# Varying a minibinder against a DUF5666 protein

The target is a DUF5666 domain-containing protein from unclassified Lachnospiraceae.

Target sequence: MDNNFLTQITNGTIDAVETGRGGSFVLVSYSDCPTCSRDNQQIRLNVTGNTVILDENSNRIPITDLRVGMTVNAAFSNATTRSIPPQSAAFVIQVIGRPRNDNVTIGRIVDIDRQNRSFTTISDANLSTVIRFNVADDAQIFNAFGRPMNFSGLVPGLRVRVRHAAFMTASIPPQTTAFEIRVVR

Starting binder: GVFRVDVAKMLPDERREKDGILRRLAYFMRQARGAPGEGEALGALVSALSAWMERAARRQKEAEERRRQ

Predicted complex (target, then binder):
């Protein structure tokens, strides 16, 4: 089945901004369900020299001004890849909101997979809420005093505040990418 | 939310309008960078694209509903 669509996202959330020699892109989470409270889709929007990036006032800005957690509208081509997430070329990305509601989870680490650089939390407030976090290579990790620490310092039992992607996989437990991890107490 | 326009079901006039908007956006990105009024012009073109997306998606949705009735 061929799903060739031109697509406009409204109220998408930036999950990651990457620039570099291999190309520039923005990961965006969005909902294709008007009654859903959680984003259920993610797209990698490839940014080229033809991509229009505007701020809230329609001033042109570079990709380096985009921040994780910003709310955006985006339009992109129908030529998507079969990758996970799908990739498409962006025509337009317009900021419509600054980060206001980061995707933040507070929980206790119950398991750590050091080989795969991931950890799993259970929420203190809802013991049925279990999430596995894949830690981004450039994730910021802070100890309880607010100072940087290495992934190796994360151990079971720590309570952490995790800023993460809006998108979560359908697996059990759901998985997402952690961008910032802060030991709290 | 999302507006989706099926490329295969796009009318020729719709395609010409969309291509015109995209060409004008590309012009500003390559040739009119930094011109006075650039932000207002880009904003207007992005709004035009958004309005186009909504109209085309609505037309396709209504046509699909009619076929199912």
């Amino acid at each position: 089945m061929d799903n060739n669509f031109l697509t406009q996202i409204t109220n998408g959330t930036i999950d990651a901004v990457e620039t570099g020699r291999g190309g520039s892109f923005v990961l965006v989470s969005y909902s294709d369900c008007p009654t859903c409270s959680r984003d259920n889709q993610q797209i990698r929007l490839n940014v080229t020299g033809n991509t229009v990036i505007l701020d809230e006032n329609s001033n042109r800005i570079p990709i380096t001004d985009l921040r994780v957690g910003m709310t955006v509208n985006a339009a992109f081509s129908n030529a998507t890849t079969r990758s996970i997430p799908p990739q498409s070329a962006a025509f337009v990305i317009q900021v419509i909101g600054r980060p206001r509601n980061d995707n933040v989870t507070i929980g206790r680490i119950v398991d750590i997979d050091r080989q795969n650089r991931s950890f799993t939390t259970i929420s203190d407030a809802n013991l049925s809420t279990v999430i596995r976090f894949n830690v981004a290579d450039d994730a910021q990790i802070f100890n309880a005093f607010g100072r940087p620490m290495n992934f190796s310092g994360l151990v079971p039992g720590l309570r952490v505040r995790v800023r993460h992607a809006a998108f979560m996989t359908a697996s059990i437990p759901p998985q997402t990418t952690a961008f910032e991890i802060r030991v709290v107490r | 939310g999302v507006f989706r326009v099926d490329v295969a079901k796009m009318l020729p006039d719709e395609r010409r309008e969309k291509d015109g908007i995209l060409r004008r956006l590309a012009y500003f990105m390559r040739q009119a960078r930094g011109a006075p009024g650039e932000g207002e012009a880009l904003g207007a073109l992005v709004s035009a694209l958004s309005a186009w997306m909504e109209r085309a998606a609505r037309r396709q949705k209504e046509a699909e509903e009619r076929r199912r009735q």

All structures here are computed, so every effect on binding is a prediction rather than a measurement.

## The strand and the helices

Trial 1. In the binder's strand, V5 forms a backbone hydrogen bond with target L6. What does V5M do?

Result: The variant is a far poorer predicted binder, and the starting design remains the baseline. No reliable bound arrangement emerges. Methionine offers the same backbone groups, so valine's branched, strand-favoring shape may be what matters.

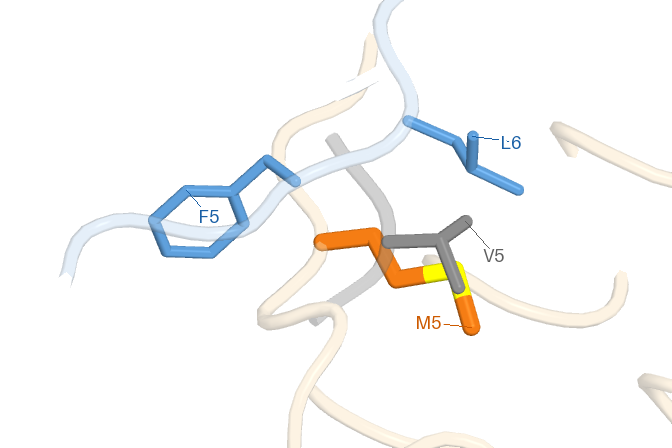
V5M overlaid on the baseline pose, with the old side chain gray, the new one orange, and target F5 and L6 blue. Each close-up shows one of several predicted models, with close polar atoms joined by dashes; some don't hold up in repeat predictions, and the text doesn't count them.

Trial 2. F28, in the binder's first helix, only grazes target R60. How does F28H fare?

Result: It comes out ahead in the prediction and becomes the baseline. H28 also just brushes R60, but binder E38 now rests against that arginine in addition to forming a salt bridge. The benefit may therefore be indirect.

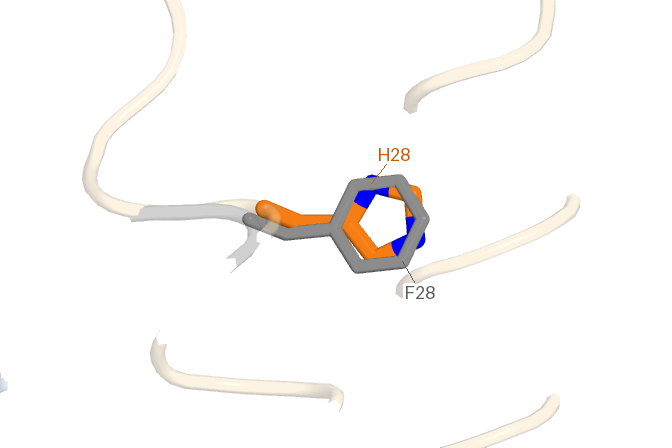
F28H, with no target residue close enough to be drawn.

Trial 3. Binder loop residue V7 contacts target N4 and F5, H28 grazes target R60, and V46 in the second helix meets target L54 and V92. What follows from V7L+H28R+V46R?

Result: The combination falls far behind in the prediction and is dropped. All three positions keep their partners, and R46 adds a hydrogen bond to target Q94. Binder R33 bonds to the target's R60 backbone, while binder M10 loses target L6. Placing a charge against hydrophobic L54 and V92 could be costly, though no substitution is isolated.

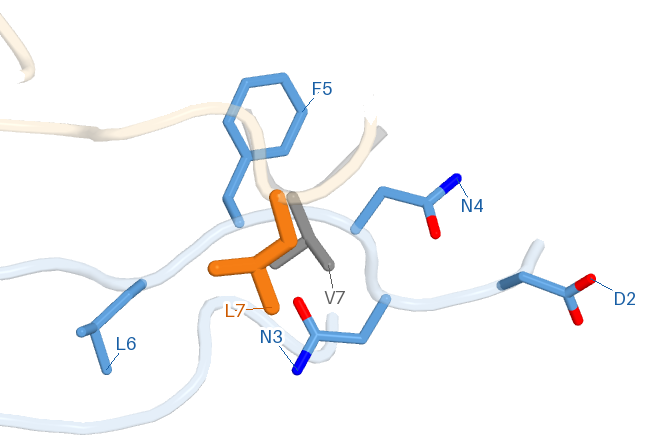
V7L beside target D2, N3, N4, F5 and L6.

Trial 4. Binder V5 pairs its backbone with target L6. What happens with the smaller side chain of V5A?

Result: This is a far poorer predicted binder, with no dependable placement on the target, so V5 stays. Both alanine and methionine do badly here, suggesting that valine's size and branching help hold the strand in shape.

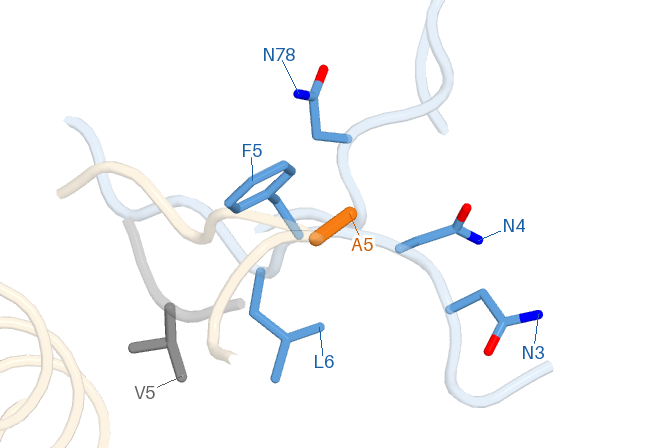
V5A overlaid on the baseline pose, near target N3, N4, F5, L6 and N78.

Trial 5. Binder strand residue D6 touches target F5. In the second helix, E38 forms a salt bridge with target R60, and M53 lies against target L6, T7 and Q8. How does D6V+E38W+M53S compare?

Result: It comes out far behind in the prediction, and the baseline holds. No trustworthy complex is obtained. Losing the charge pair or shrinking methionine to a polar stub could each be responsible, but the three substitutions cannot be separated.

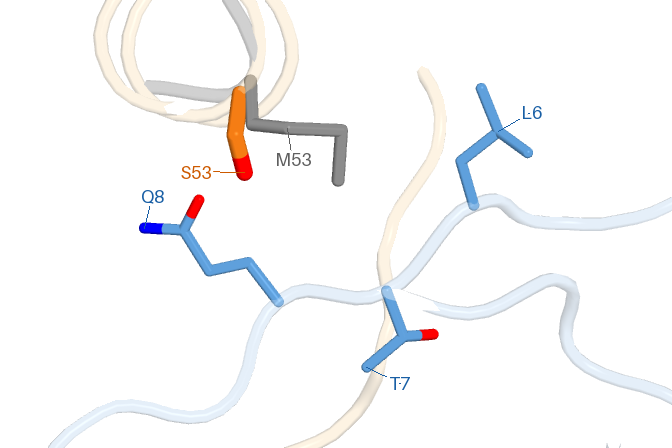
M53S overlaid on the baseline pose, with target L6, T7 and Q8.

## The loops and the second helix

Trial 6. M10, in a binder loop, leans on target L6. What is the effect of M10L?

Result: Predicted binding is about the same, and M10 stays. Leucine makes no consistent target contact, so this touch on L6 appears dispensable.

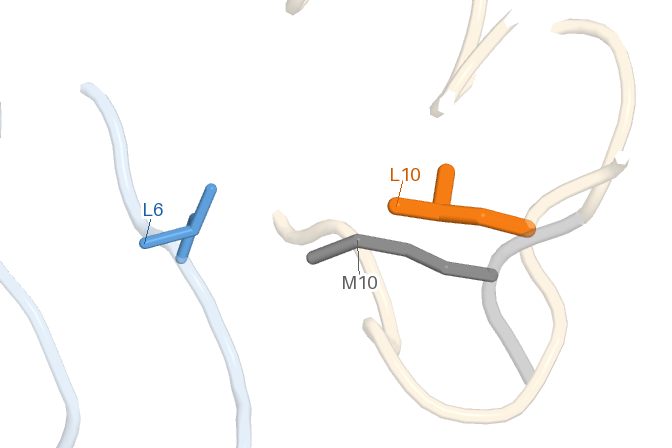
M10L near target L6.

Trial 7. G39, in the binder's second helix, scarcely reaches target S58. What does adding a methyl group through G39A do?

Result: The variant is a better predicted binder, and A39 joins H28 in the baseline. Alanine sits against N59 in a target loop. It plausibly fills a small gap while also steadying the helix more than flexible glycine does.

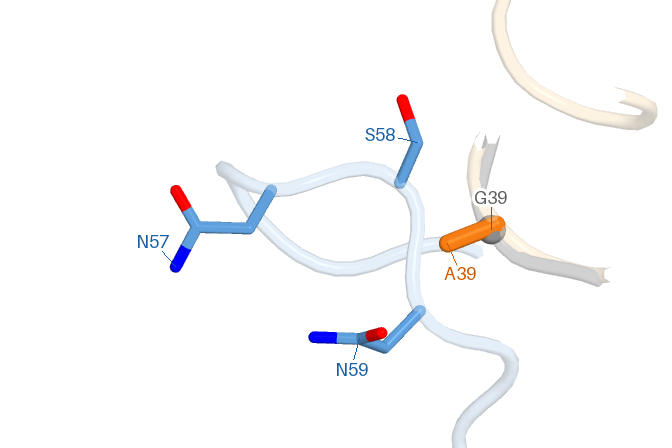
G39A with target N57, S58 and N59.

Trial 8. Binder loop residue R33 lies against target R60 and P62. How does the charge reversal R33E fare?

Result: It is roughly level in the prediction and is not kept. E33 retains R60 but loses P62. An acid might seem suited to a neighboring arginine, yet no salt bridge appears.

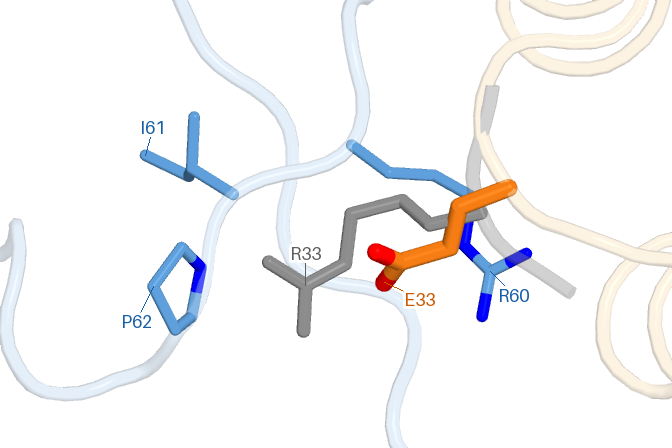
R33E beside target R60, I61 and P62.

## The strand and the loops

Trial 9. Binder D6 rests on target F5. Does removing its charge with D6N matter?

Result: The prediction hardly moves, so D6 stays. Asparagine keeps the F5 contact, which suggests that the charge contributes little.

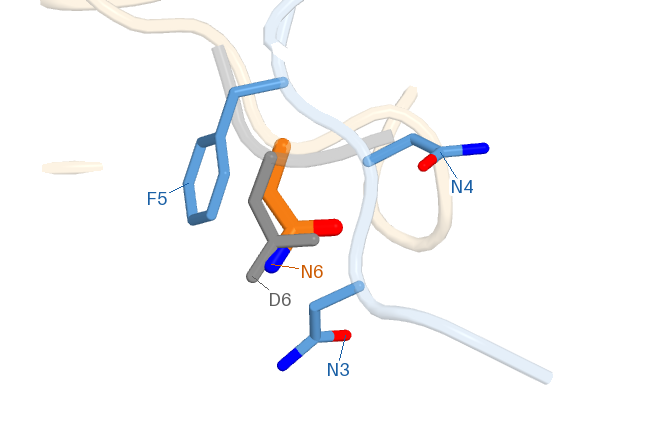
D6N with target N3, N4 and F5.

Trial 10. Binder V7 shares a backbone hydrogen bond with target N4 and now touches target N4, F5 and L6. What does V7L do alone?

Result: It about ties the baseline in the prediction and is set aside. Leucine preserves those contacts, although binder M10 loses target L6. The large setback in trial 3 thus probably involves H28R, V46R or both.

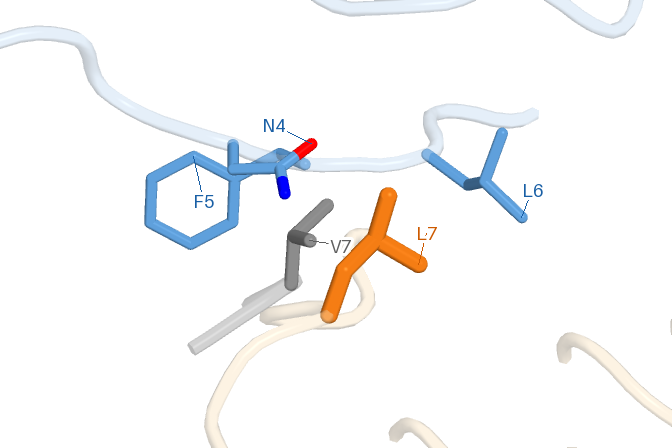
V7L against target N4, F5 and L6.

Trial 11. G1 begins the binder's strand and hydrogen-bonds through its backbone to target T10. What comes of G1L?

Result: Predicted binding is essentially unchanged, and G1 remains. The bonding to T10 persists, while the added side chain finds no new partner.

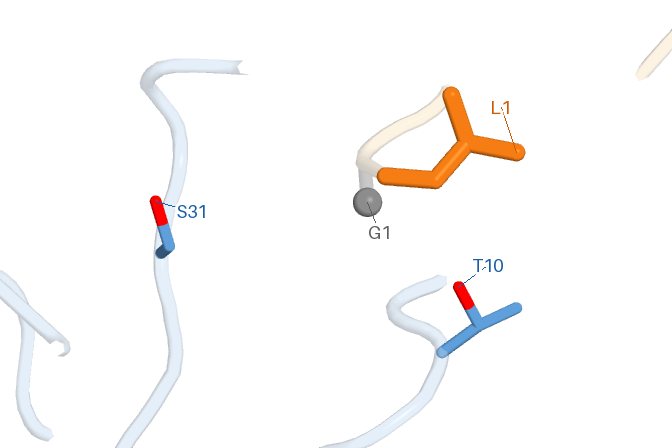
G1L near target T10 and S31.

Trial 12. Binder D6 contacts target F5. How does the shorter side chain of D6S compare?

Result: It comes out about even in the prediction and is not adopted. Serine still meets F5, while binder V7 slips away from target L6. Position 6 seems to accept various small polar residues.

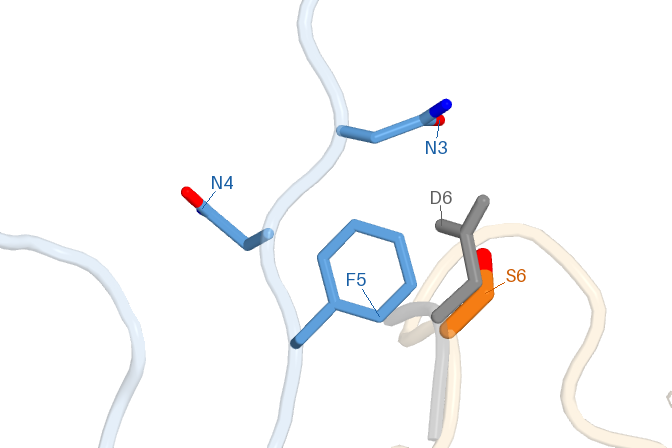
D6S with target N3, N4 and F5.

Trial 13. Binder F3 pairs its backbone with target Q8. What happens when F3M removes the ring?

Result: This is a comparable predicted binder, leaving the baseline as it is. The pairing survives, binder R4 gains target F5, and binder V7 loses target L6. The ring appears unnecessary for strand pairing.

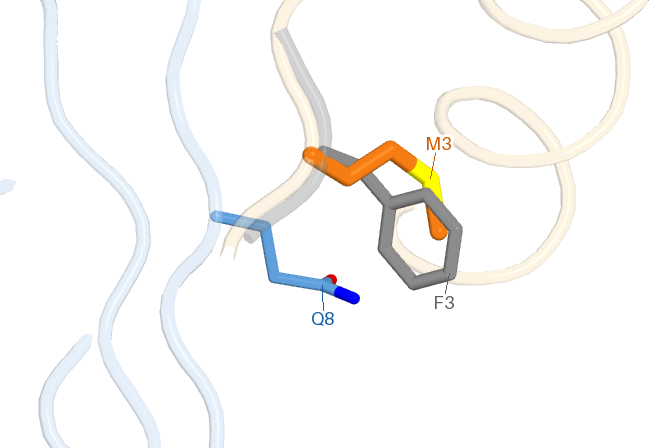
F3M beside target Q8.

Trial 14. Binder G1 bonds to target T10, V7 touches target N4, F5 and L6, and R33 meets target R60 and P62. What does G1S+V7L+R33P yield?

Result: The prediction stays about level, and none of the three is carried forward. S1 adds a side-chain hydrogen bond to T10, L7 keeps valine's partners, and P33 holds only R60. Binder M10 again loses target L6. These positions look tolerant, as they do singly, though small effects could cancel.

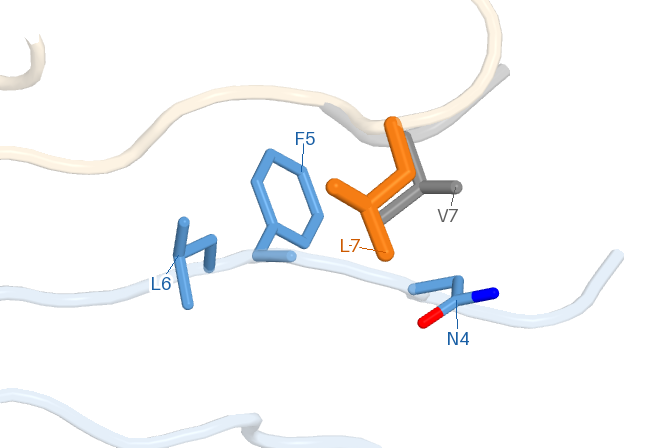
V7L with target N4, F5 and L6.

## The strand and the helical face

Trial 15. Binder F3 pairs with target Q8, M29 in the first helix touches target V52 and R60, and M53 covers target L6, T7 and Q8. How does F3I+M29A+M53F fare?

Result: It is a better predicted binder and becomes the baseline. I3 maintains the pairing, and F53 adds target A75 to methionine's partners. A29 nestles against target N50 and T51, its backbone hydrogen-bonding to target R60. Binder R4, V7 and A26 gain target F5, N78 and N50, respectively, while V7 loses target L6 and V46 leaves target L54 and V92.

Alanine may let the first helix settle closer, phenylalanine may cover more nonpolar surface, and branched isoleucine suits a strand. No one substitution can be given the credit.

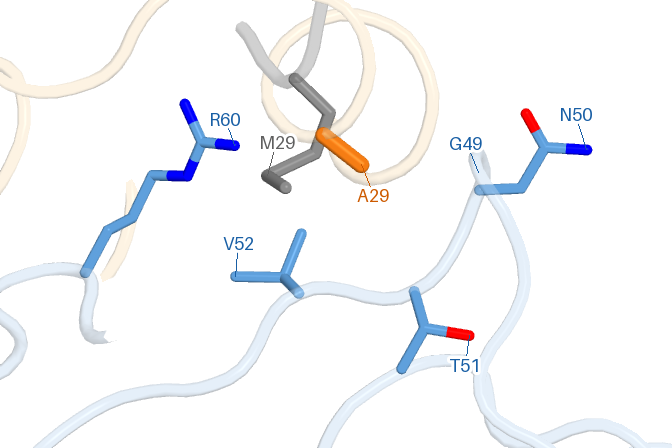
M29A with target G49, N50, T51, V52 and R60.

## The whole interface

The best design overall carries F3I+F28H+M29A+G39A+M53F and is a far better predicted binder than the start.

Final binder: GVIRVDVAKMLPDERREKDGILRRLAYHARQARGAPGEAEALGALVSALSAWFERAARRQKEAEERRRQ

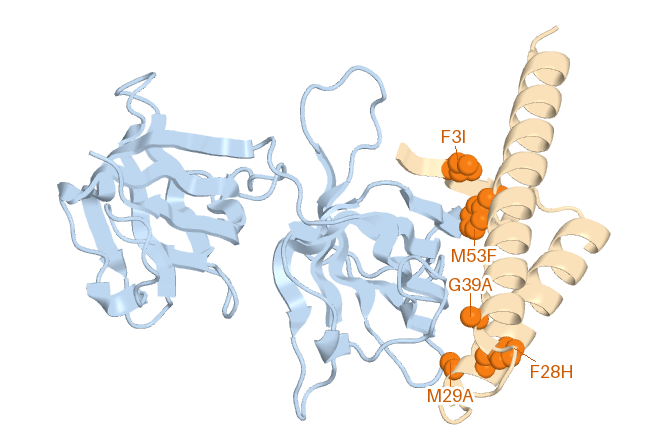
The final complex, with the target pale blue, the binder pale orange, and side chains that differ from the start as orange spheres.

The predictions favor a binder whose backbone at positions 1, 3, 5 and 7 pairs with target T10, Q8, L6 and N4. Position 5 prefers valine, whereas positions 1, 3, 6, 7, 10 and 33 tolerate the single substitutions tried.

Near the target's R60 loop, they favor histidine over phenylalanine at binder position 28 and alanine over glycine at 39. The best design also keeps acidic E38 against target R60, a small residue at 29, and a large hydrophobic one at 53, though that evidence comes from combined substitutions.

Avoid methionine or alanine at binder position 5. More tentatively, avoid arginine at 28 and 46 together, or removing both the acid at 38 and the hydrophobic bulk at 53.